A helix-borne tyrosine stands out at this site on the DUF2750 domain-containing protein from Priestia flexa, with acidic residues, a phenylalanine and an asparagine-rich loop nearby. The binder is a nanobody. All structures and changes in binding are computed predictions, and none is confirmed by measurement.

Target sequence: MNEREFTSLINSPADVRYNYFIKRVADYEEVWVIVDENNNVMLTKDDEGRDLIPMWPFKAFADYCIEESMINCSSEAIDLSEFMDEFLPDIENYEILPSVFWNLEDSGVLTVKDLLRDLNNELLSYK

Starting nanobody: QVQLVESGGGLVQAGGSLRLSCAASGIILSGASVAWYRQDPGKQRALVARILASDLANYDDSVKGRFTISRDNAKNTVHLQMNSLKPEDTAVYYCNAFNSKTRVNYWGQGTQVTVSS

The two are predicted to dock like this:
């Protein structure tokens, strides 16, 4: 991905980034999260105090969001089947919401059920 | 029949350490998400730490850096190492296991942790 494409996407509205996430994740079959050196996954909070887990379609976008204050953090890929079959049900059970394609300002925040629905619908075009 | 049995609780002085264990039968923990919750009298259970089936972990802010969750798959056991204990860590600690494929939660009966000043 070239620098112009990267900059255009990172600055796009959250709904555009969400649609991009769905298409690219269904195609490339991996999802990126940020972890620390001990495999602790990064969480954020919204204004209502809900726990959010940021996730990205490519490593470069996750890496962009690793701020200098986040010592010893890195991006890690989750295989799409593990993401849908294990990771998403886990975070749903613990009342954590997906924060899709966070760009340091906003993201697409939605339920696990809605995210799974959209991913399954997109995957129908590849199977 | 699934059973989770917590052990390792007790009385400890502030600054001390305890290691909680959650031993399982009837469920294989290496394929499950496991969490530790605490319950204060008259309050709802609150998450302390969890380790997902993927081995990604997360901690409540109040215990981050002091507590560590880990697996011992050979013994079908999950541990919570509790260091630098404070009086406010006093609570009943519960083990929870969740199988993401069956969507079923299991709970242990709890172990008391008491931290004296």
């Amino acid at each position: 991905m070239n620098e112009r494409e990267f900059t255009s996407l990172i600055n796009s509205p959250a709904d555009v980034r969400y649609n991009y996430f769905i298409k690219r994740v269904a195609d490339y079959e991996e999802v990126w999260v940020i972890v620390d050196e001990n495999n602790n996954v990064m969480l954020t909070k919204d204004d209502e105090g809900r726990d959010l887990i940021p996730m990205w379609p490519f490593k470069a976008f996750a890496d962009y969001c690793i701020e200098e204050s986040m010592i010893n953090c890195s991006s890690e890929a989750i295989d799409l089947s593990e993401f849908m079959d294990e990771f998403l049900p886990d975070i749903e059970n613990y009342e954590i919401l997906p924060s899709v394609f966070w760009n340091l300002e906003d993201s697409g925040v939605l339920t696990v059920k809605d995210l799974l629905r959209d991913l399954n619908n997109e995957l129908l075009s590849y199977k | 029949q699934v059973q989770l049995v917590e052990s390792g609780g007790g009385l400890v002085q502030a600054g001390g350490s305890l290691r909680l264990s959650c031993a399982a039968s009837g469920i294989i923990l290496s394929g499950a998400s496991v969490a530790w919750y605490r319950q204060d009298p008259g309050k709802q259970r609150a998450l302390v730490a969890r380790i997902l089936a993927s081995d990604l972990a997360n901690y409540d802010d109040s215990v981050k850096g002091r507590f560590t969750i880990s697996r011992d798959n050979a013994k079908n056991t999950v541990h919570l190492q509790m260091n630098s204990l404070k009086p406010e860590d006093t609570a009943v600690y519960y083990c929870n296991a969740f199988n993401s494929k069956t969507r079923v939660n299991y709970w242990g009966q709890g172990t008391q942790v008491t931290v004296s000043s």

Numbering is sequential along each chain and follows no antibody scheme. Substituted residues belong to the binder, and their contact partners to the target. Each mutant is built on and compared with the reference, the best design so far, initially the starting nanobody.

## Mutant 1

Leu56Val alters a CDR2 residue resting on target Phe87, and Asn105His a CDR3 residue hydrogen-bonded to Asn93. Predicted affinity falls sharply relative to the reference. No reliable binding pose emerges. Valine may be too short for the hydrophobic contact, or histidine ill-shaped for the hydrogen bond.

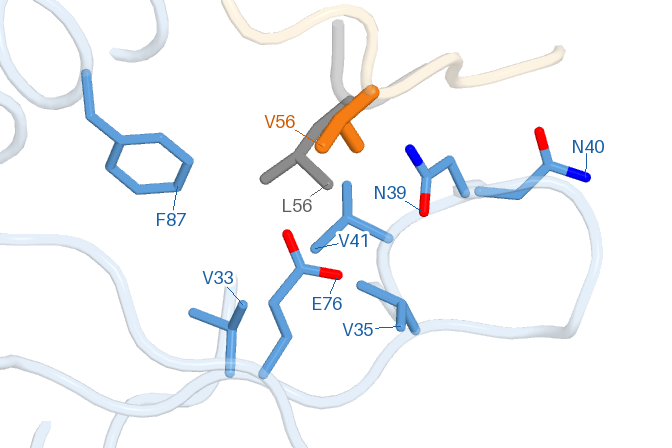
Leu56Val overlaid on the reference pose near target Val41 and Phe87, with the old side chain gray, the new one orange and target residues blue. Each close-up shows one of several predicted models, with close polar atoms joined by dashes; the text counts only contacts that most of the models share.

## Mutant 2

Asn58Arg and Tyr59Phe replace CDR2 residues touching target Leu43 and Asn40, respectively. One would expect this mutant to bind much more weakly. The model cannot place it confidently. A long, charged arginine may fit poorly beside Leu43, although the missing tyrosine hydroxyl could also matter.

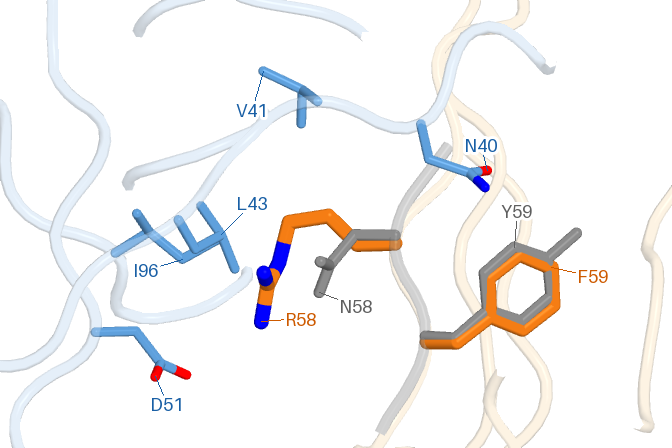
Asn58Arg and Tyr59Phe overlaid on the reference pose near target Asn40 and Leu43.

## Mutant 3

Leu52Ser changes a CDR2 residue packed against target Phe87, Asp90 and Tyr94, while Asn105Leu replaces the partner of Asn93. The predicted change in binding is a large decrease, and the pose is uncertain. Serine offers little hydrophobic surface and leucine's side chain cannot hydrogen-bond, so either could be responsible.

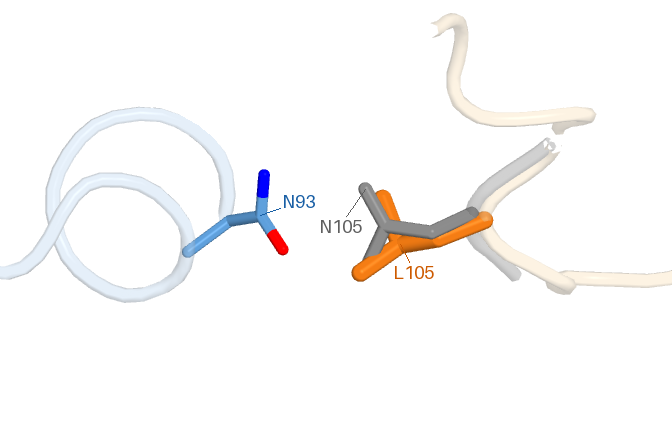
Asn105Leu overlaid on the reference pose beside target Asn93.

## Mutant 4

Ser33Ala alters a CDR1 residue that hydrogen-bonds to target Asp90 and touches Tyr94. Ala53Ser alters a CDR2 residue whose backbone bonds to Asp90. As a result, predicted affinity increases, and both substitutions enter the reference.

Ala33 packs against Asp90 and Tyr94 and makes a backbone hydrogen bond to the latter. Ser53 keeps the backbone bond to Asp90 and adds one through its hydroxyl. The carboxylate thus exchanges one serine partner for another, perhaps better placed.

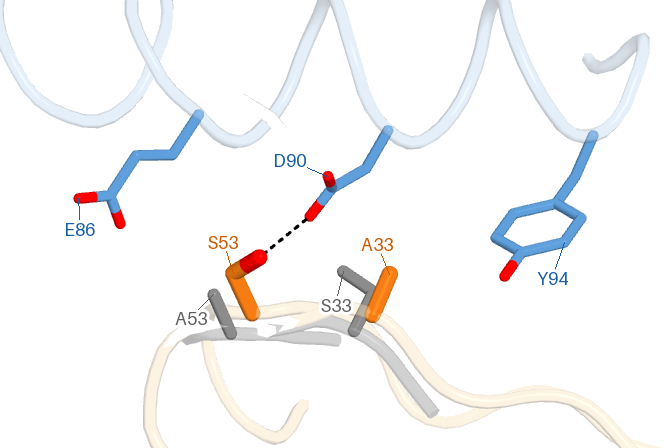
Ser33Ala and Ala53Ser with target Glu86, Asp90 and Tyr94.

## Mutant 5

Ser53Glu replaces that partner of target Asp90, and Ala57Phe changes a CDR2 residue that pairs backbone to backbone with Asn39 and Val41. Modelled affinity is far below that of the reference, with no dependable pose. Glutamate probably repels Asp90, and a bulky ring may disturb the backbone pairing.

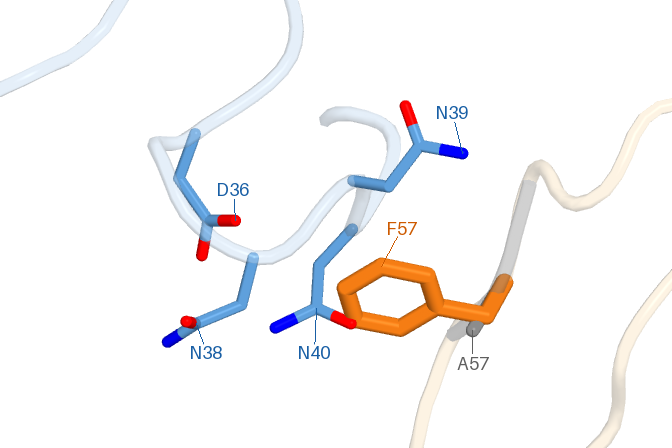
Ala57Phe overlaid on the reference pose near target Asn38, Asn39 and Asn40.

## Mutant 6

Ala32Leu changes a CDR1 residue with no stable target contact, and Ser53Ala reverts the serine bonded to target Asp90. This mutant is expected to bind more weakly. Leu32 also makes no lasting contact, while Ala53 retains only the backbone bond. The lost hydroxyl is the likelier cause, though an indirect effect of Leu32 remains possible.

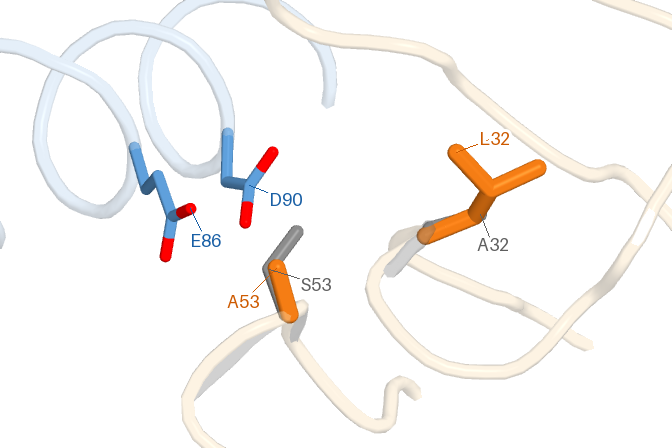
Ser53Ala and Ala32Leu with target Glu86 and Asp90.

## Mutant 7

Leu56Ile reshapes a side chain that touches target Val41 and Phe87 in the current reference. Asn96Leu replaces a CDR3 residue hydrogen-bonded to Tyr94. The computed change in binding is a steep drop, and no convincing pose is found. Leucine cannot supply that hydrogen bond, and isoleucine's different branching may impair packing.

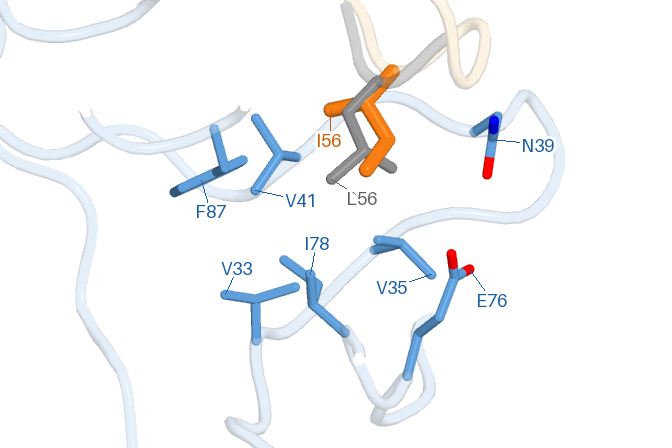
Leu56Ile overlaid on the reference pose near target Val41, Ile78 and Phe87.

## Mutant 8

Leu56Glu and Asn96Phe revisit the same contacts, with target Val41 and Phe87 and with Tyr94. With these substitutions, predicted affinity decreases greatly and the placement is unreliable. Burying a carboxylate among hydrophobic residues is probably costly, and phenylalanine cannot replace the asparagine's hydrogen bond.

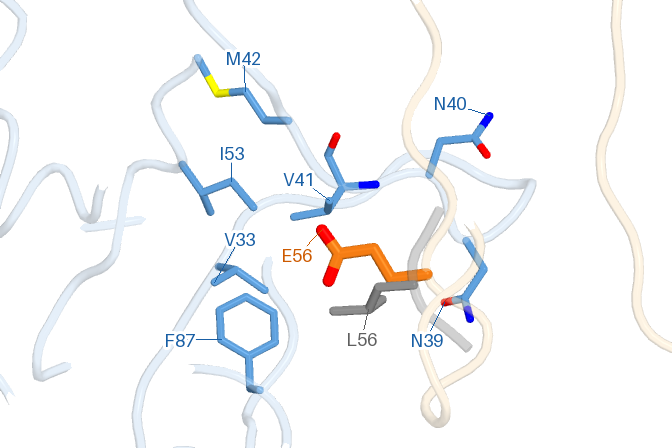
Leu56Glu overlaid on the reference pose near target Val33, Val41 and Phe87.

## Mutant 9

Gly31Ser changes a CDR1 position without a persistent contact, and Ala57Lys lengthens the residue paired with the backbone of target Asn39 and Val41. Predicted affinity rises greatly, and this mutant becomes the reference.

Lys57 preserves the pairing, packs against Asn39 and hydrogen-bonds to the backbone of Asn38, while binder Leu52 loses contact with Asp90. Lysine's reach and positive charge plausibly suit this polar loop on an acidic protein. Ser31 stays off the interface but could contribute indirectly.

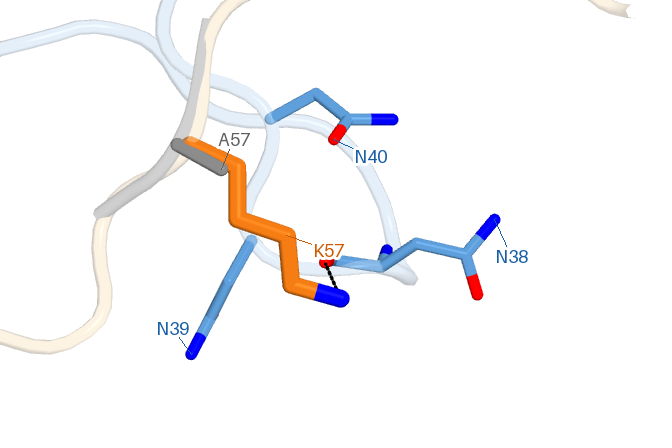
Ala57Lys with target Asn38, Asn39 and Asn40.

## Mutant 10

Lys57Ala removes the side chain lying along the target's asparagine loop. Ser100Ala alters a CDR3 residue that only grazes Asp85, Glu86, Pro89 and Asp90. One would expect much weaker binding. Ala57 keeps only the backbone pairing, and Ala100 packs against Pro89. Because Ser31 is still present, the loss supports lysine as the source of the preceding gain, although Ser100Ala confounds the comparison.

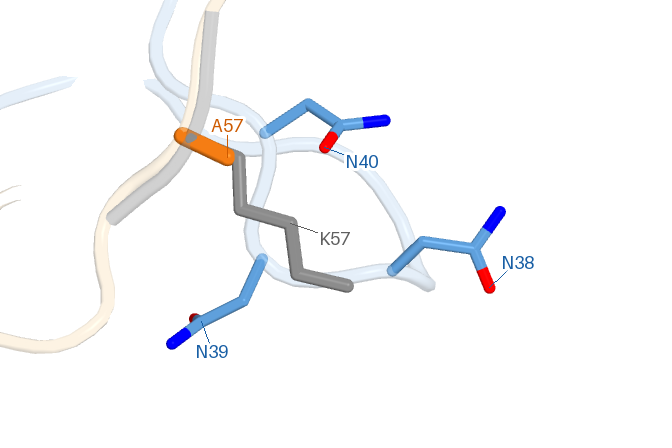
Lys57Ala with target Asn38, Asn39 and Asn40.

## Mutant 11

Leu52Glu replaces the leucine on target Phe87 and Tyr94, and Phe98Tyr modifies a CDR3 ring lying against Pro89, Asp90 and Asn93. The predicted change is a large loss of binding, without a trustworthy pose. An acid seems ill-suited to an aromatic patch beside Asp90, and the tyrosine's own effect cannot be separated.

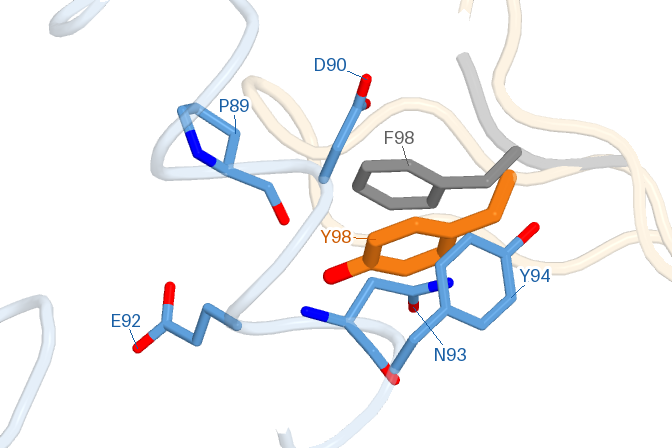
Phe98Tyr overlaid on the reference pose near target Pro89, Asp90 and Asn93.

## Mutant 12

Ala35Asp changes a CDR1 residue touching target Tyr94, and Phe98Gln replaces the ring on Pro89, Asp90 and Asn93. As a result, modelled affinity falls steeply and no pose is well supported. Aspartate would probably be buried against the tyrosine, while glutamine lacks a broad, nonpolar face for the helix.

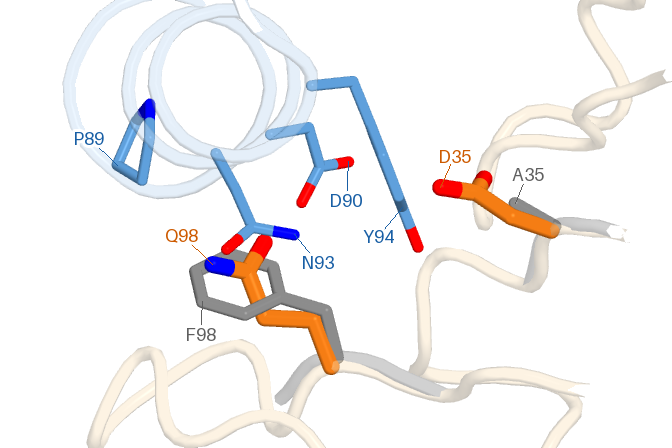
Phe98Gln and Ala35Asp overlaid on the reference pose near target Pro89 and Tyr94.

## Mutant 13

Leu52Phe and Leu56Ile replace both leucines on target Phe87, which also touch Tyr94 and Val41, respectively. Predicted affinity decreases relative to the reference.

Phe52 keeps its partners and adds Asp90, Ile91 and Ile96, while Ile56 trades Phe87 for Ile78. Binder residues 53, 54 and 59 gain contacts, but binder Arg50 loses its salt bridge to target Asp51, its bond to the Tyr94 backbone and its packing on Ile96. The larger ring may displace the arginine. Since Ile56 permits a pose here, Asn96Leu becomes the stronger suspect in mutant 7.

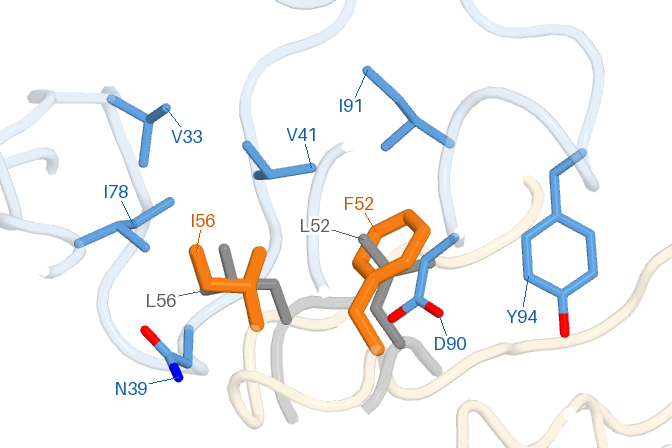
Leu56Ile and Leu52Phe with target Val41, Ile78, Ile91 and Tyr94.

## Mutant 14

Leu52Tyr again alters the contact with target Phe87 and Tyr94, and Arg103Lys changes a CDR3 residue resting on Pro89. This mutant is expected to bind far more weakly, and it adopts a different pose. Tyr52 leaves Tyr94, lies against Glu82, Glu86 and Phe87, and hydrogen-bonds to Asp90. Lys103 merely brushes Ser81 and Asp85. The original space may be too small for a tyrosine.

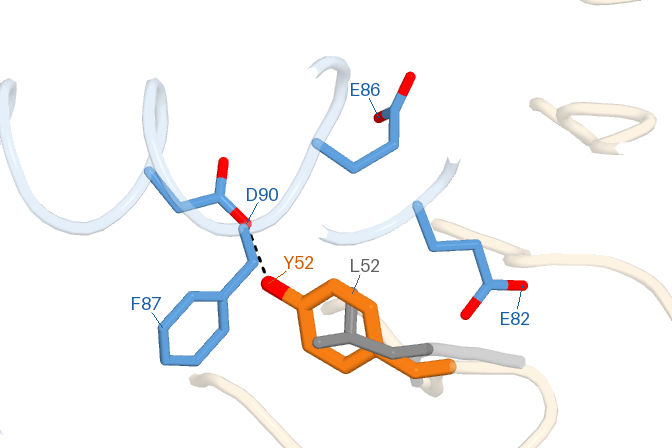
Leu52Tyr near target Glu82, Glu86, Phe87 and Asp90, with the earlier binder overlaid on the mutant's pose.

## Mutant 15

Leu56Tyr replaces the leucine against target Val41 and Phe87, and Ser100Thr modifies a serine in marginal contact with the acidic helix. The computed change in binding is a large decrease, with the pose unresolved. Crowding by tyrosine seems likelier than harm from threonine's added methyl group.

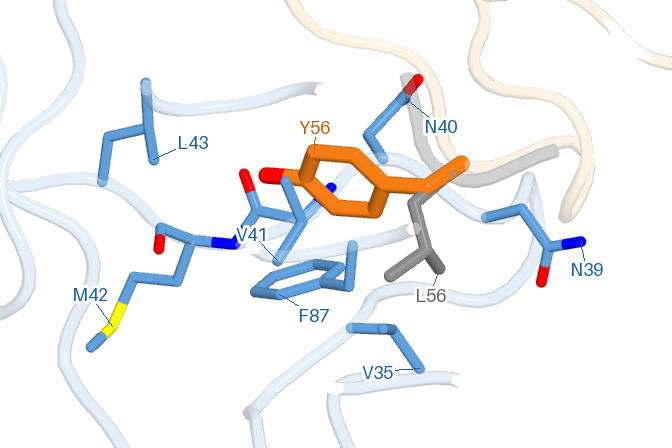
Leu56Tyr overlaid on the reference pose near target Val41, Leu43 and Phe87.

## Mutant 16

Asn58Ser shortens the residue touching target Leu43, and Lys101Arg changes a CDR3 residue with no stable contact. With this pair, predicted affinity increases, and both are carried forward.

Ser58 still touches Leu43, and Arg101 forms salt bridges with Asp85 and Glu86. Binder Ser100 now hydrogen-bonds to Asp90, and Leu52 regains contact with it. Arginine's broad guanidinium group may engage the neighboring acids better than lysine does, though Ser58 could share the credit.

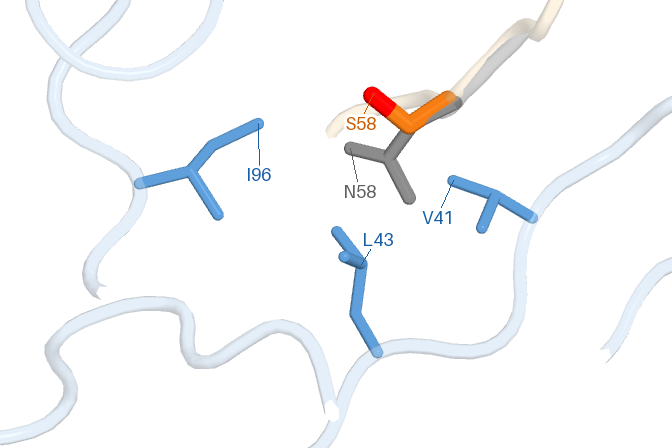
Asn58Ser with target Val41, Leu43 and Ile96.

## Mutant 17

Ser100Lys replaces a serine that touches target Glu86 and bonds to Asp90, and Arg101His replaces the arginine bridging Asp85 and Glu86. Modelled affinity is lower than that of the reference. Lys100 forms a salt bridge with Glu86 but loses the Asp90 bond, His101 makes no lasting contact, and binder Arg103 leaves Pro89. The relocated charge apparently does not compensate for these losses.

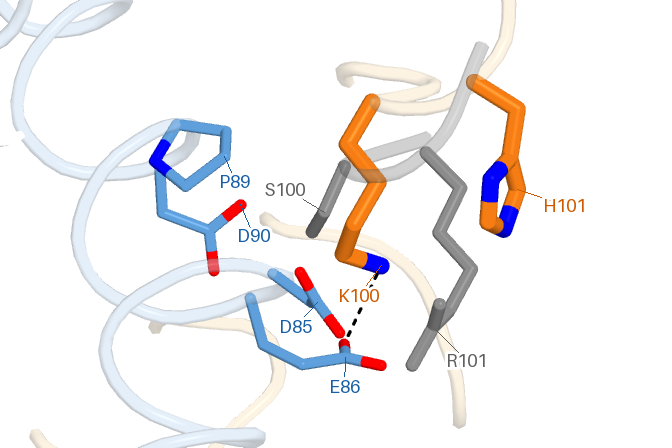
Ser100Lys and Arg101His with target Asp85, Glu86, Pro89 and Asp90.

## Final design and site preferences

The best design is mutant 16, carrying Gly31Ser, Ser33Ala, Ala53Ser, Ala57Lys, Asn58Ser and Lys101Arg. Its interface is modelled with confidence, and it is predicted to bind far more tightly than the starting nanobody.

Final sequence: QVQLVESGGGLVQAGGSLRLSCAASGIILSSAAVAWYRQDPGKQRALVARILSSDLKSYDDSVKGRFTISRDNAKNTVHLQMNSLKPEDTAVYYCNAFNSRTRVNYWGQGTQVTVSS

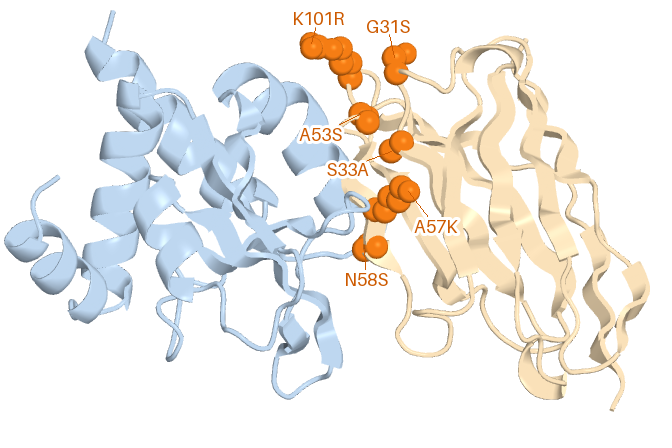
The final complex, with the target pale blue, the binder pale orange and side chains that differ from the start as orange spheres.

Because all substitutions come in pairs, single-position preferences are inferences. The predictions favor enclosing target Tyr94 with binder Ala33, Ala35, Tyr37, Arg50 and Phe98, plus a hydrogen bond from Asn96. They favor leucines at binder positions 52 and 56 against target Phe87, and retaining Asn105 opposite Asn93.

Around this core, they favor binder serines at 53 and 100 for target Asp90, arginine at 101 for Asp85 and Glu86, and a small residue at 58 beside Leu43. Lysine is preferred at 57, where it pairs with the target backbone and, in the final model, packs against Asn40. The predictions argue against acids at binder positions 35, 52, 53 and 56, aromatic rings in place of the two leucines, and hydrophobic replacements for Asn96 or Asn105.